How does a small protein grip a surface where greasy side chains sit right beside charged ones? This site on NADPH-dependent FMN reductase posed that problem: a binder had to cover methionine, isoleucine and aromatic residues without burying the neighboring charges unpaired.

Target sequence: MKKIMILNGAARKKGNTAGLINSFKEGALSSGNEIREFYLQTMNIKGCLGCLTCIENNGKCIQEDDMKEVCEAFNWADVLVFASPVYFGTITGTLKTAIDRLYSEYNPRKVSKIKKETVLIMTAGAPIYEIPLMWYSIFERFMGWKNLGSILGSEKIEEAKNLGKSIK

Starting minibinder, 81 residues: GPESSVRVMLSDFQKVLDSEYIDRFVEVYRNGGDVEKMRAVLRELKKDDPELYQAFRQMLIWAFGVDPPDKDSLEAQVLRN

In the starting model, binder helices 1, 2 and 4 lay against the target helix running from Glu130 to Met143. Each trial added mutations to the working design, the best one found so far. All structures and binding effects here were computed, and none was measured in a laboratory.

## Trial 1: Positions 10 and 73

Leu10→Phe + Ser73→Gly was compared with the starting design, and its predicted binding was better. On helix 1, Leu10 had touched target Glu130 and Met134. The larger phenylalanine ring also reached Ile131, plausibly covering more nonpolar surface, although binder Val6 lost its hold on that residue. Position 73, on helix 5, made no lasting contact either way. Both mutations were carried forward, their separate contributions unknown.

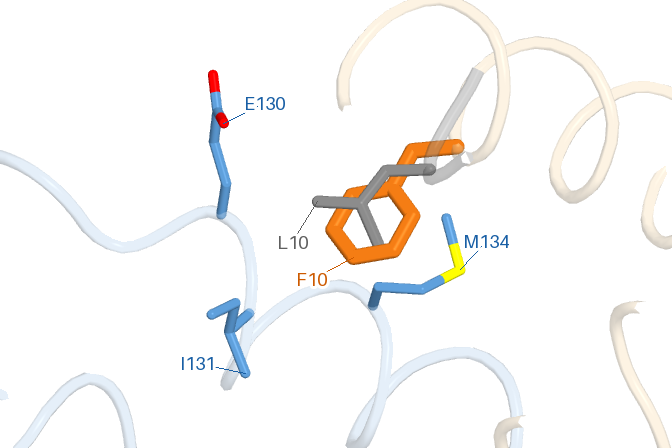
Leu10→Phe beside target Glu130, Ile131 and Met134, with the old side chain gray, the new one orange and target residues blue. In every panel, a dashed line is a polar contact in that particular model; the description keeps to bonds found in a majority of the models.

## Trial 2: Positions 7 and 63

The calculations indicated that Arg7→Ser + Ala63→His favored complex formation. On helix 1, a salt bridge to target Glu130 became a hydrogen bond from serine. On helix 4, alanine had reached only target Ile138, whereas histidine also met Trp135 and Phe139, suggesting that a ring suited this aromatic patch. Both mutations joined the working design.

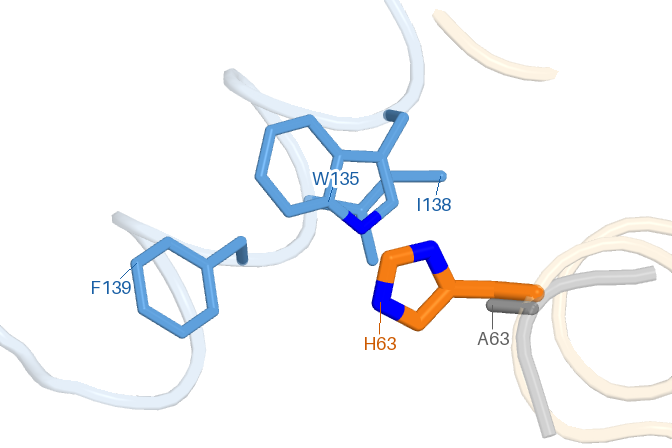
Ala63→His with target Trp135, Ile138 and Phe139.

## Trial 3: Positions 26 and 80

Under Val26→Thr + Arg80→Gln, predicted affinity went down. Threonine, similar in shape to valine, kept the helix 2 contacts with target Arg141 and Phe142. In the binder's tail, however, the long Arg80 had rested against target Leu52 and Tyr103, and glutamine found no stable partner. That loss may have outweighed new contacts elsewhere, and the pair was not kept.

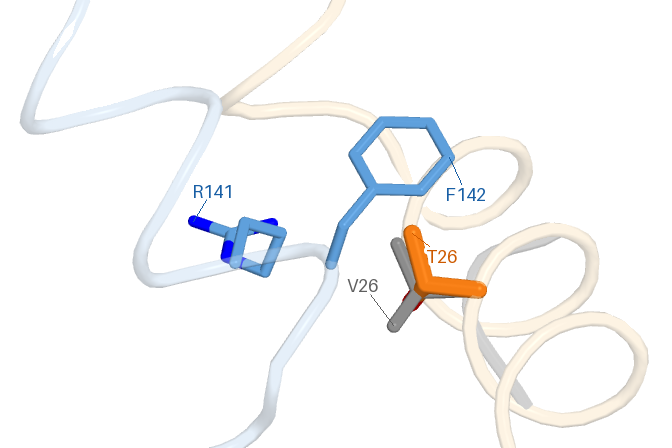
Val26→Thr with target Arg141 and Phe142.

## Trial 4: Positions 22 and 30

When it came to Ile22→Val + Arg30→His, modelled binding got far worse. Both sat on helix 2, where Ile22 had touched target Arg141 and Phe142. Arg30 had stretched across target Val111, Phe142, Met143 and Gly144, and hydrogen-bonded to the backbones of Ser112 and Met143. Shorter side chains may have undermined this network, but the variant could not be placed reliably on the target, so its contacts were unknown. It was discarded.

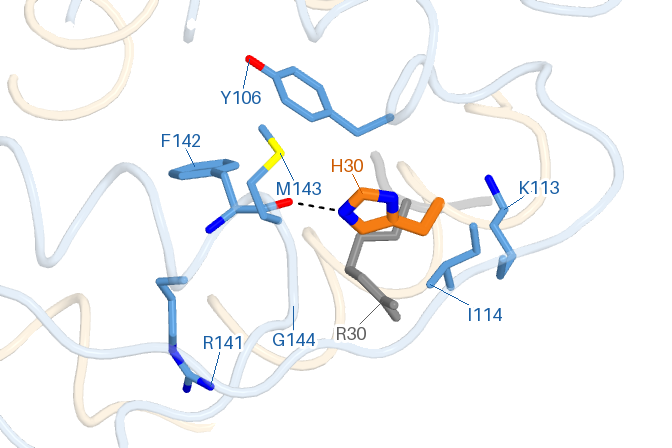
Arg30→His amid target residues including Arg141, Phe142, Met143 and Gly144.

## Trial 5: Positions 26 and 30

After Val26→Met + Arg30→His, the interface was predicted to be far less stable. Met26 still touched target Arg141 and Phe142. His30 hydrogen-bonded to target Ser112 and Phe142 but lacked arginine's broad packing, and binder Gly32 lost its backbone bond to target Pro108. Histidine 30 had now appeared in two rejected variants, hinting that arginine's reach mattered, though neither tested it alone.

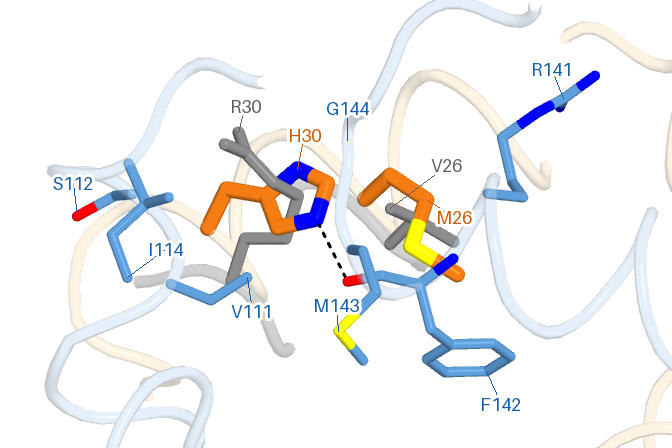
Arg30→His + Val26→Met near target Val111, Ser112 and Arg141 through Gly144.

## Trial 6: Positions 26, 78 and 80

With Val26→Thr + Val78→Leu + Arg80→Gln in place, the binder was predicted to roughly match the working design, which stayed unchanged. Thr26 again kept valine's contacts. The only difference from trial 3 was Leu78 on helix 5, which, like valine, had no persistent target contact. Gln80 now lay against target Tyr103, so leucine may have helped indirectly by repositioning the tail.

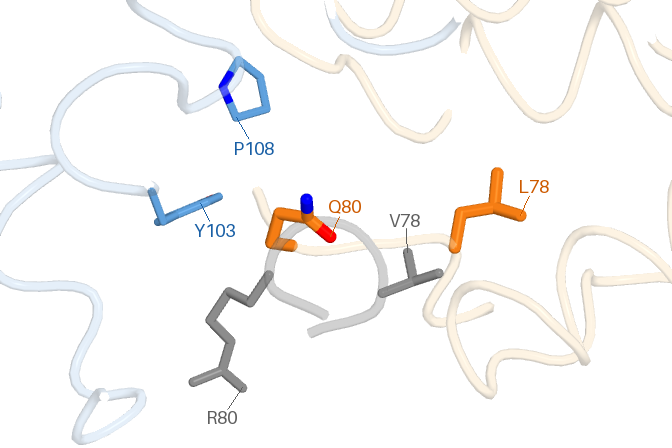
Arg80→Gln + Val78→Leu near target Tyr103 and Pro108, with the old binder laid onto the new pose.

## Trial 7: Positions 17, 22 and 29

Leu17→Gly + Ile22→Ala + Tyr29→Glu was weighed against the working design, and its computed binding was far worse. Leu17 on helix 1 had covered target Ile138 and Arg141, while Ile22 and Tyr29 on helix 2 had both met Phe142, with Tyr29 also touching Pro108. No trustworthy arrangement of the complex emerged, and the variant was dropped. Stripping away nonpolar bulk, adding a charge and putting glycine in a helix could all have contributed.

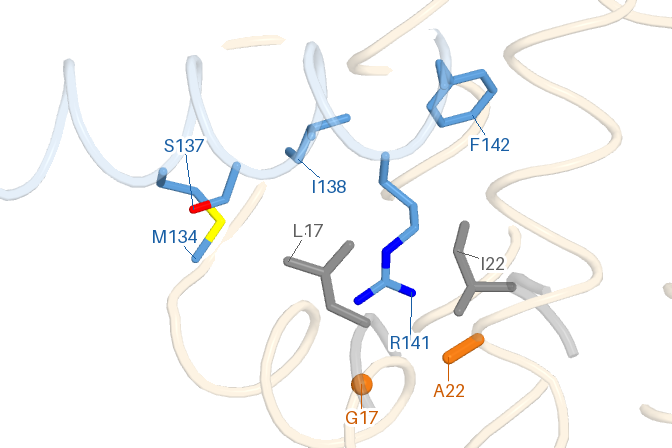
Leu17→Gly + Ile22→Ala near target Ile138, Arg141 and Phe142, with the variant laid onto the earlier design's pose.

## Trial 8: Positions 7 and 10

The calculations indicated that Ser7→Thr + Phe10→Gln strongly disfavored complex formation. Threonine did not keep serine's hydrogen bond to target Glu130, despite also carrying a hydroxyl. Gln10 still touched target Glu130 and Met134 but missed Ile131, and its polar amide was probably a poor substitute for a ring on that surface. Neither mutation was kept.

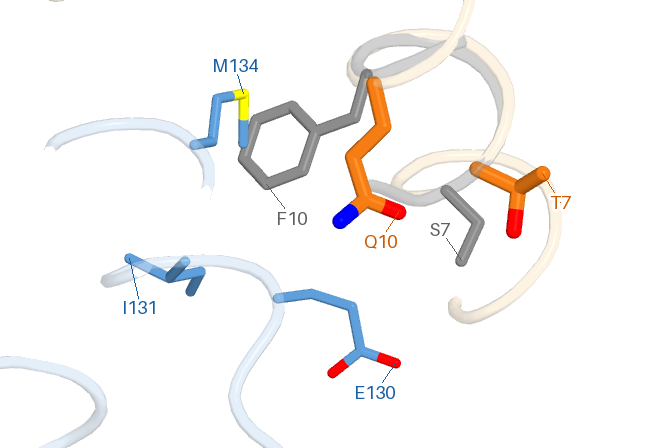
Phe10→Gln + Ser7→Thr with target Glu130, Ile131 and Met134.

## Trial 9: Positions 31 and 33

Under Asn31→Met + Gly33→Ile, expected affinity fell sharply. Both original residues, in the loop after helix 2, had only grazed the target, as did Met31. Ile33 gained packing against target Pro108, but neighboring binder Gly32 lost its backbone hydrogen bond to that proline, and His63 slipped off target Trp135 and Phe139. Glycine permits backbone angles that isoleucine resists, so the loop may have been distorted. The original loop stayed.

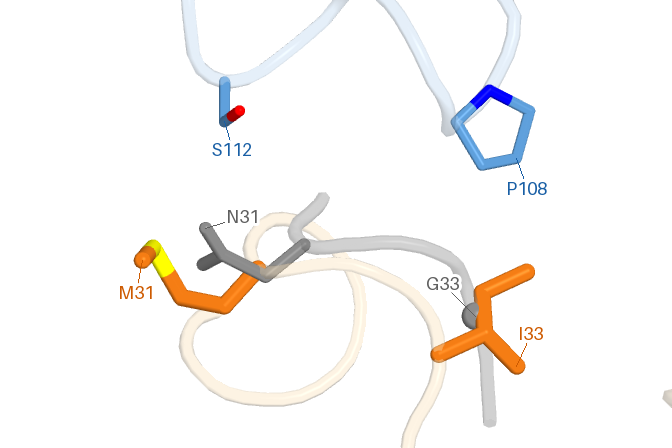
Asn31→Met + Gly33→Ile with target Pro108 and Ser112.

## Trial 10: Positions 25 and 64

As for Phe25→Trp + Phe64→Met, predicted binding got much worse. These positions, on helices 2 and 4, touched target Phe142 both before and after. Binder Ile22, however, lost Phe142, and His63 traded target Trp135 for it. A bulkier ring and a flexible chain may have disturbed the surrounding fit, and the working design kept both phenylalanines.

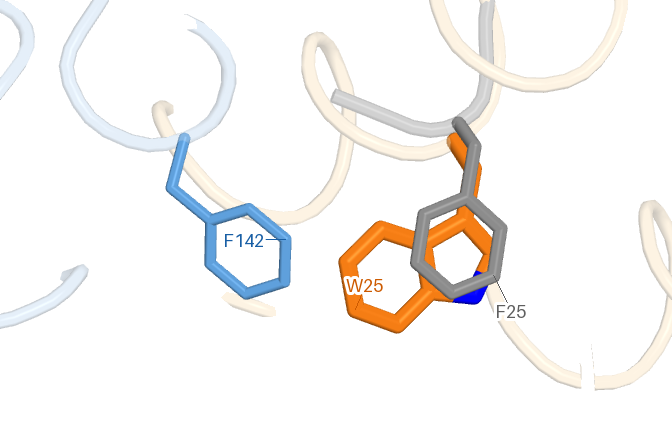
Phe25→Trp with target Phe142.

## Trial 11: Positions 26, 77 and 80

After Val26→Thr + Gln77→Met + Arg80→Gln, the modelled interface was more stable. Thr26 kept its contacts with target Arg141 and Phe142, while Gln80 held Tyr103 but not Leu52. On helix 5, Gln77 had made no lasting contact, whereas methionine reached target Phe142.

Only Met77 separated this variant from trial 3, so it earned the credit for the turnaround, probably by laying a flexible nonpolar chain against the ring. All three mutations entered the working design.

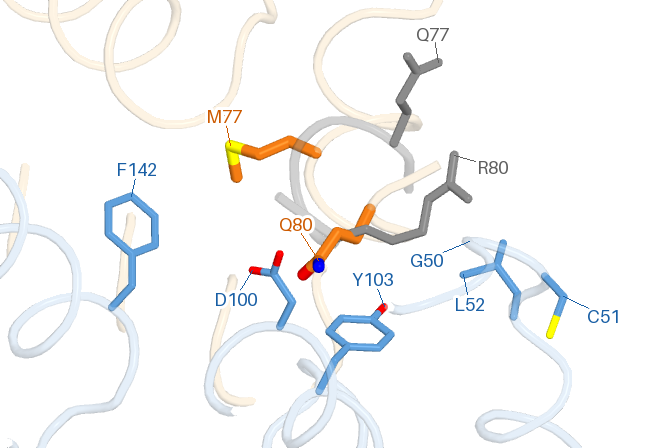
Arg80→Gln + Gln77→Met with target residues including Leu52, Tyr103 and Phe142.

## Trial 12: Positions 6, 62 and 81

With Val6→Tyr + Trp62→Tyr + Asn81→Leu in place, the binder was predicted to fall far short of the working design. Tyr6 on helix 1 gained packing against target Ile131, and terminal residue 81 stayed on Leu52. On helix 4, Trp62 had spanned target Met134, Trp135 and Ile138, but tyrosine retained only Ile138. Losing the broad indole ring was the likeliest cause, though it was not tested alone. The set was rejected.

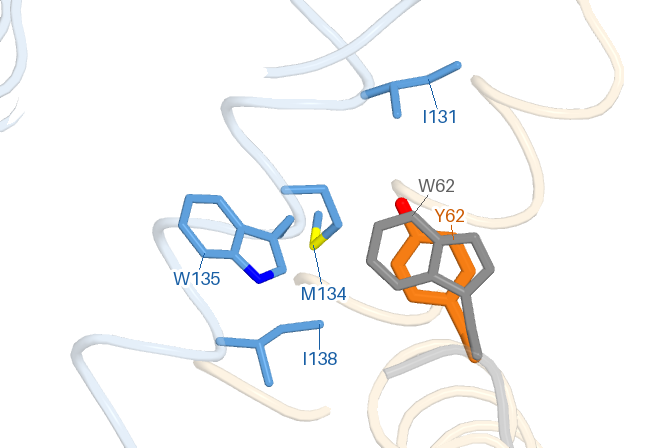
Trp62→Tyr with target Ile131, Met134, Trp135 and Ile138.

## Trial 13: Positions 10, 26 and 63

Phe10→Leu + Thr26→Val + His63→Tyr was set against the working design, and its predicted binding was worse. Val26 and Tyr63 touched the same target residues as their predecessors. Leu10 gave up target Ile131, and binder Ser7 lost its hydrogen bond to Glu130. That fitted a preference for phenylalanine at position 10, without clearing the other mutations of blame. None was adopted.

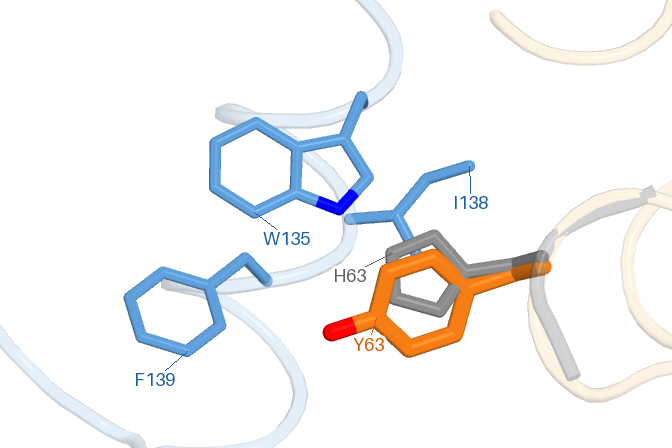
His63→Tyr with target Trp135, Ile138 and Phe139.

## Trial 14: Positions 6 and 57

The calculations indicated that Val6→Leu + Arg57→Lys was about neutral toward complex formation. Leucine settled against target Ile131, which valine had only brushed, while position 57 on helix 4 had no consistent contact in either form. The extra packing may have added little because binder Phe10 already covered Ile131. The working design stood.

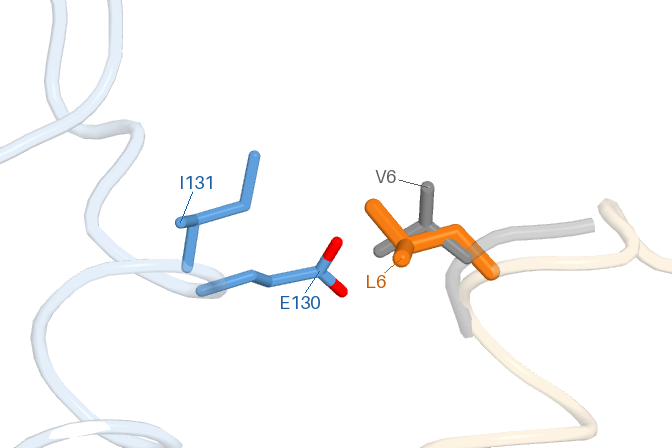
Val6→Leu with target Glu130 and Ile131.

## Trial 15: Positions 13 and 79

Under Phe13→Gln + Leu79→Phe, computed affinity dropped steeply. On helix 1, Gln13 still touched target Met134, added a hydrogen bond to its backbone and reached Ile138. On helix 5, Phe79 stayed on target Leu52. Elsewhere, binder Ser7, His63 and Gln80 lost target Glu130, Phe139 and Tyr103, respectively. Burying an amide may have cost more than its new bond repaid, or the bulkier Phe79 may have shifted the tail. The pair was left behind.

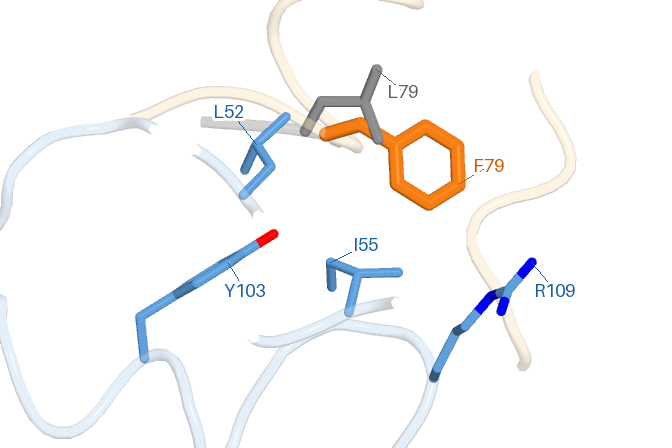
Leu79→Phe with target Leu52, Ile55, Tyr103 and Arg109.

## What the target wanted

The best design came from trial 11 and was predicted to bind far better than the start, with a confidently modelled interface. It carried Arg7→Ser + Leu10→Phe + Val26→Thr + Ala63→His + Ser73→Gly + Gln77→Met + Arg80→Gln.

Final sequence: GPESSVSVMFSDFQKVLDSEYIDRFTEVYRNGGDVEKMRAVLRELKKDDPELYQAFRQMLIWHFGVDPPDKDGLEAMVLQN

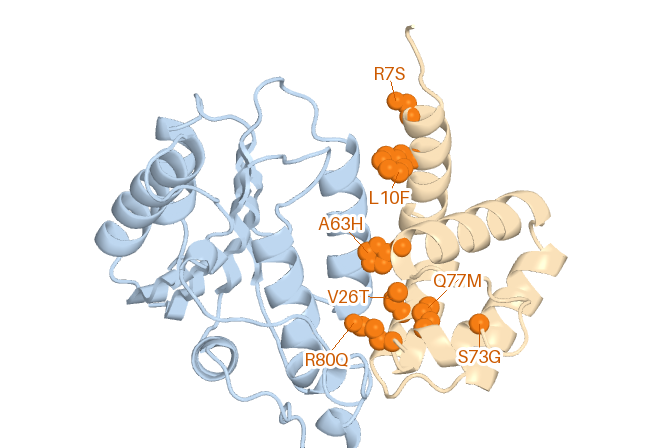
The whole final complex, with the target pale blue, the binder pale orange and side chains that differ from the start as orange spheres.

The predictions favored broad, largely nonpolar coverage of the target helix. That meant rings at binder Phe10, Phe13, Trp62 and His63, supported by Leu17 and Met59, over the target's Ile131 to Phe139 stretch. Around target Phe142, it meant a shell of binder Ile22, Phe25, Tyr29, Phe64 and Met77, with compact valine or threonine at 26. Met77 had the most direct support, since most other preferences were inferred from grouped mutations.

At the edges, the favored design paired binder Ser7 with target Glu130 and Asp23 with Arg141. It kept the long Arg30, a glycine-rich loop bonded to target Pro108, and a tail resting on target Leu52 and Tyr103.

The predictions disfavored variants that put glutamine in place of the helix 1 rings, shrank binder residues 17, 22, 30 or 62, swapped the phenylalanines at 25 and 64, or bulked up the loop. Several of those gained new contacts and still fared worse, so the favored approach was to extend nonpolar coverage while preserving the packing and backbone bonds already in place.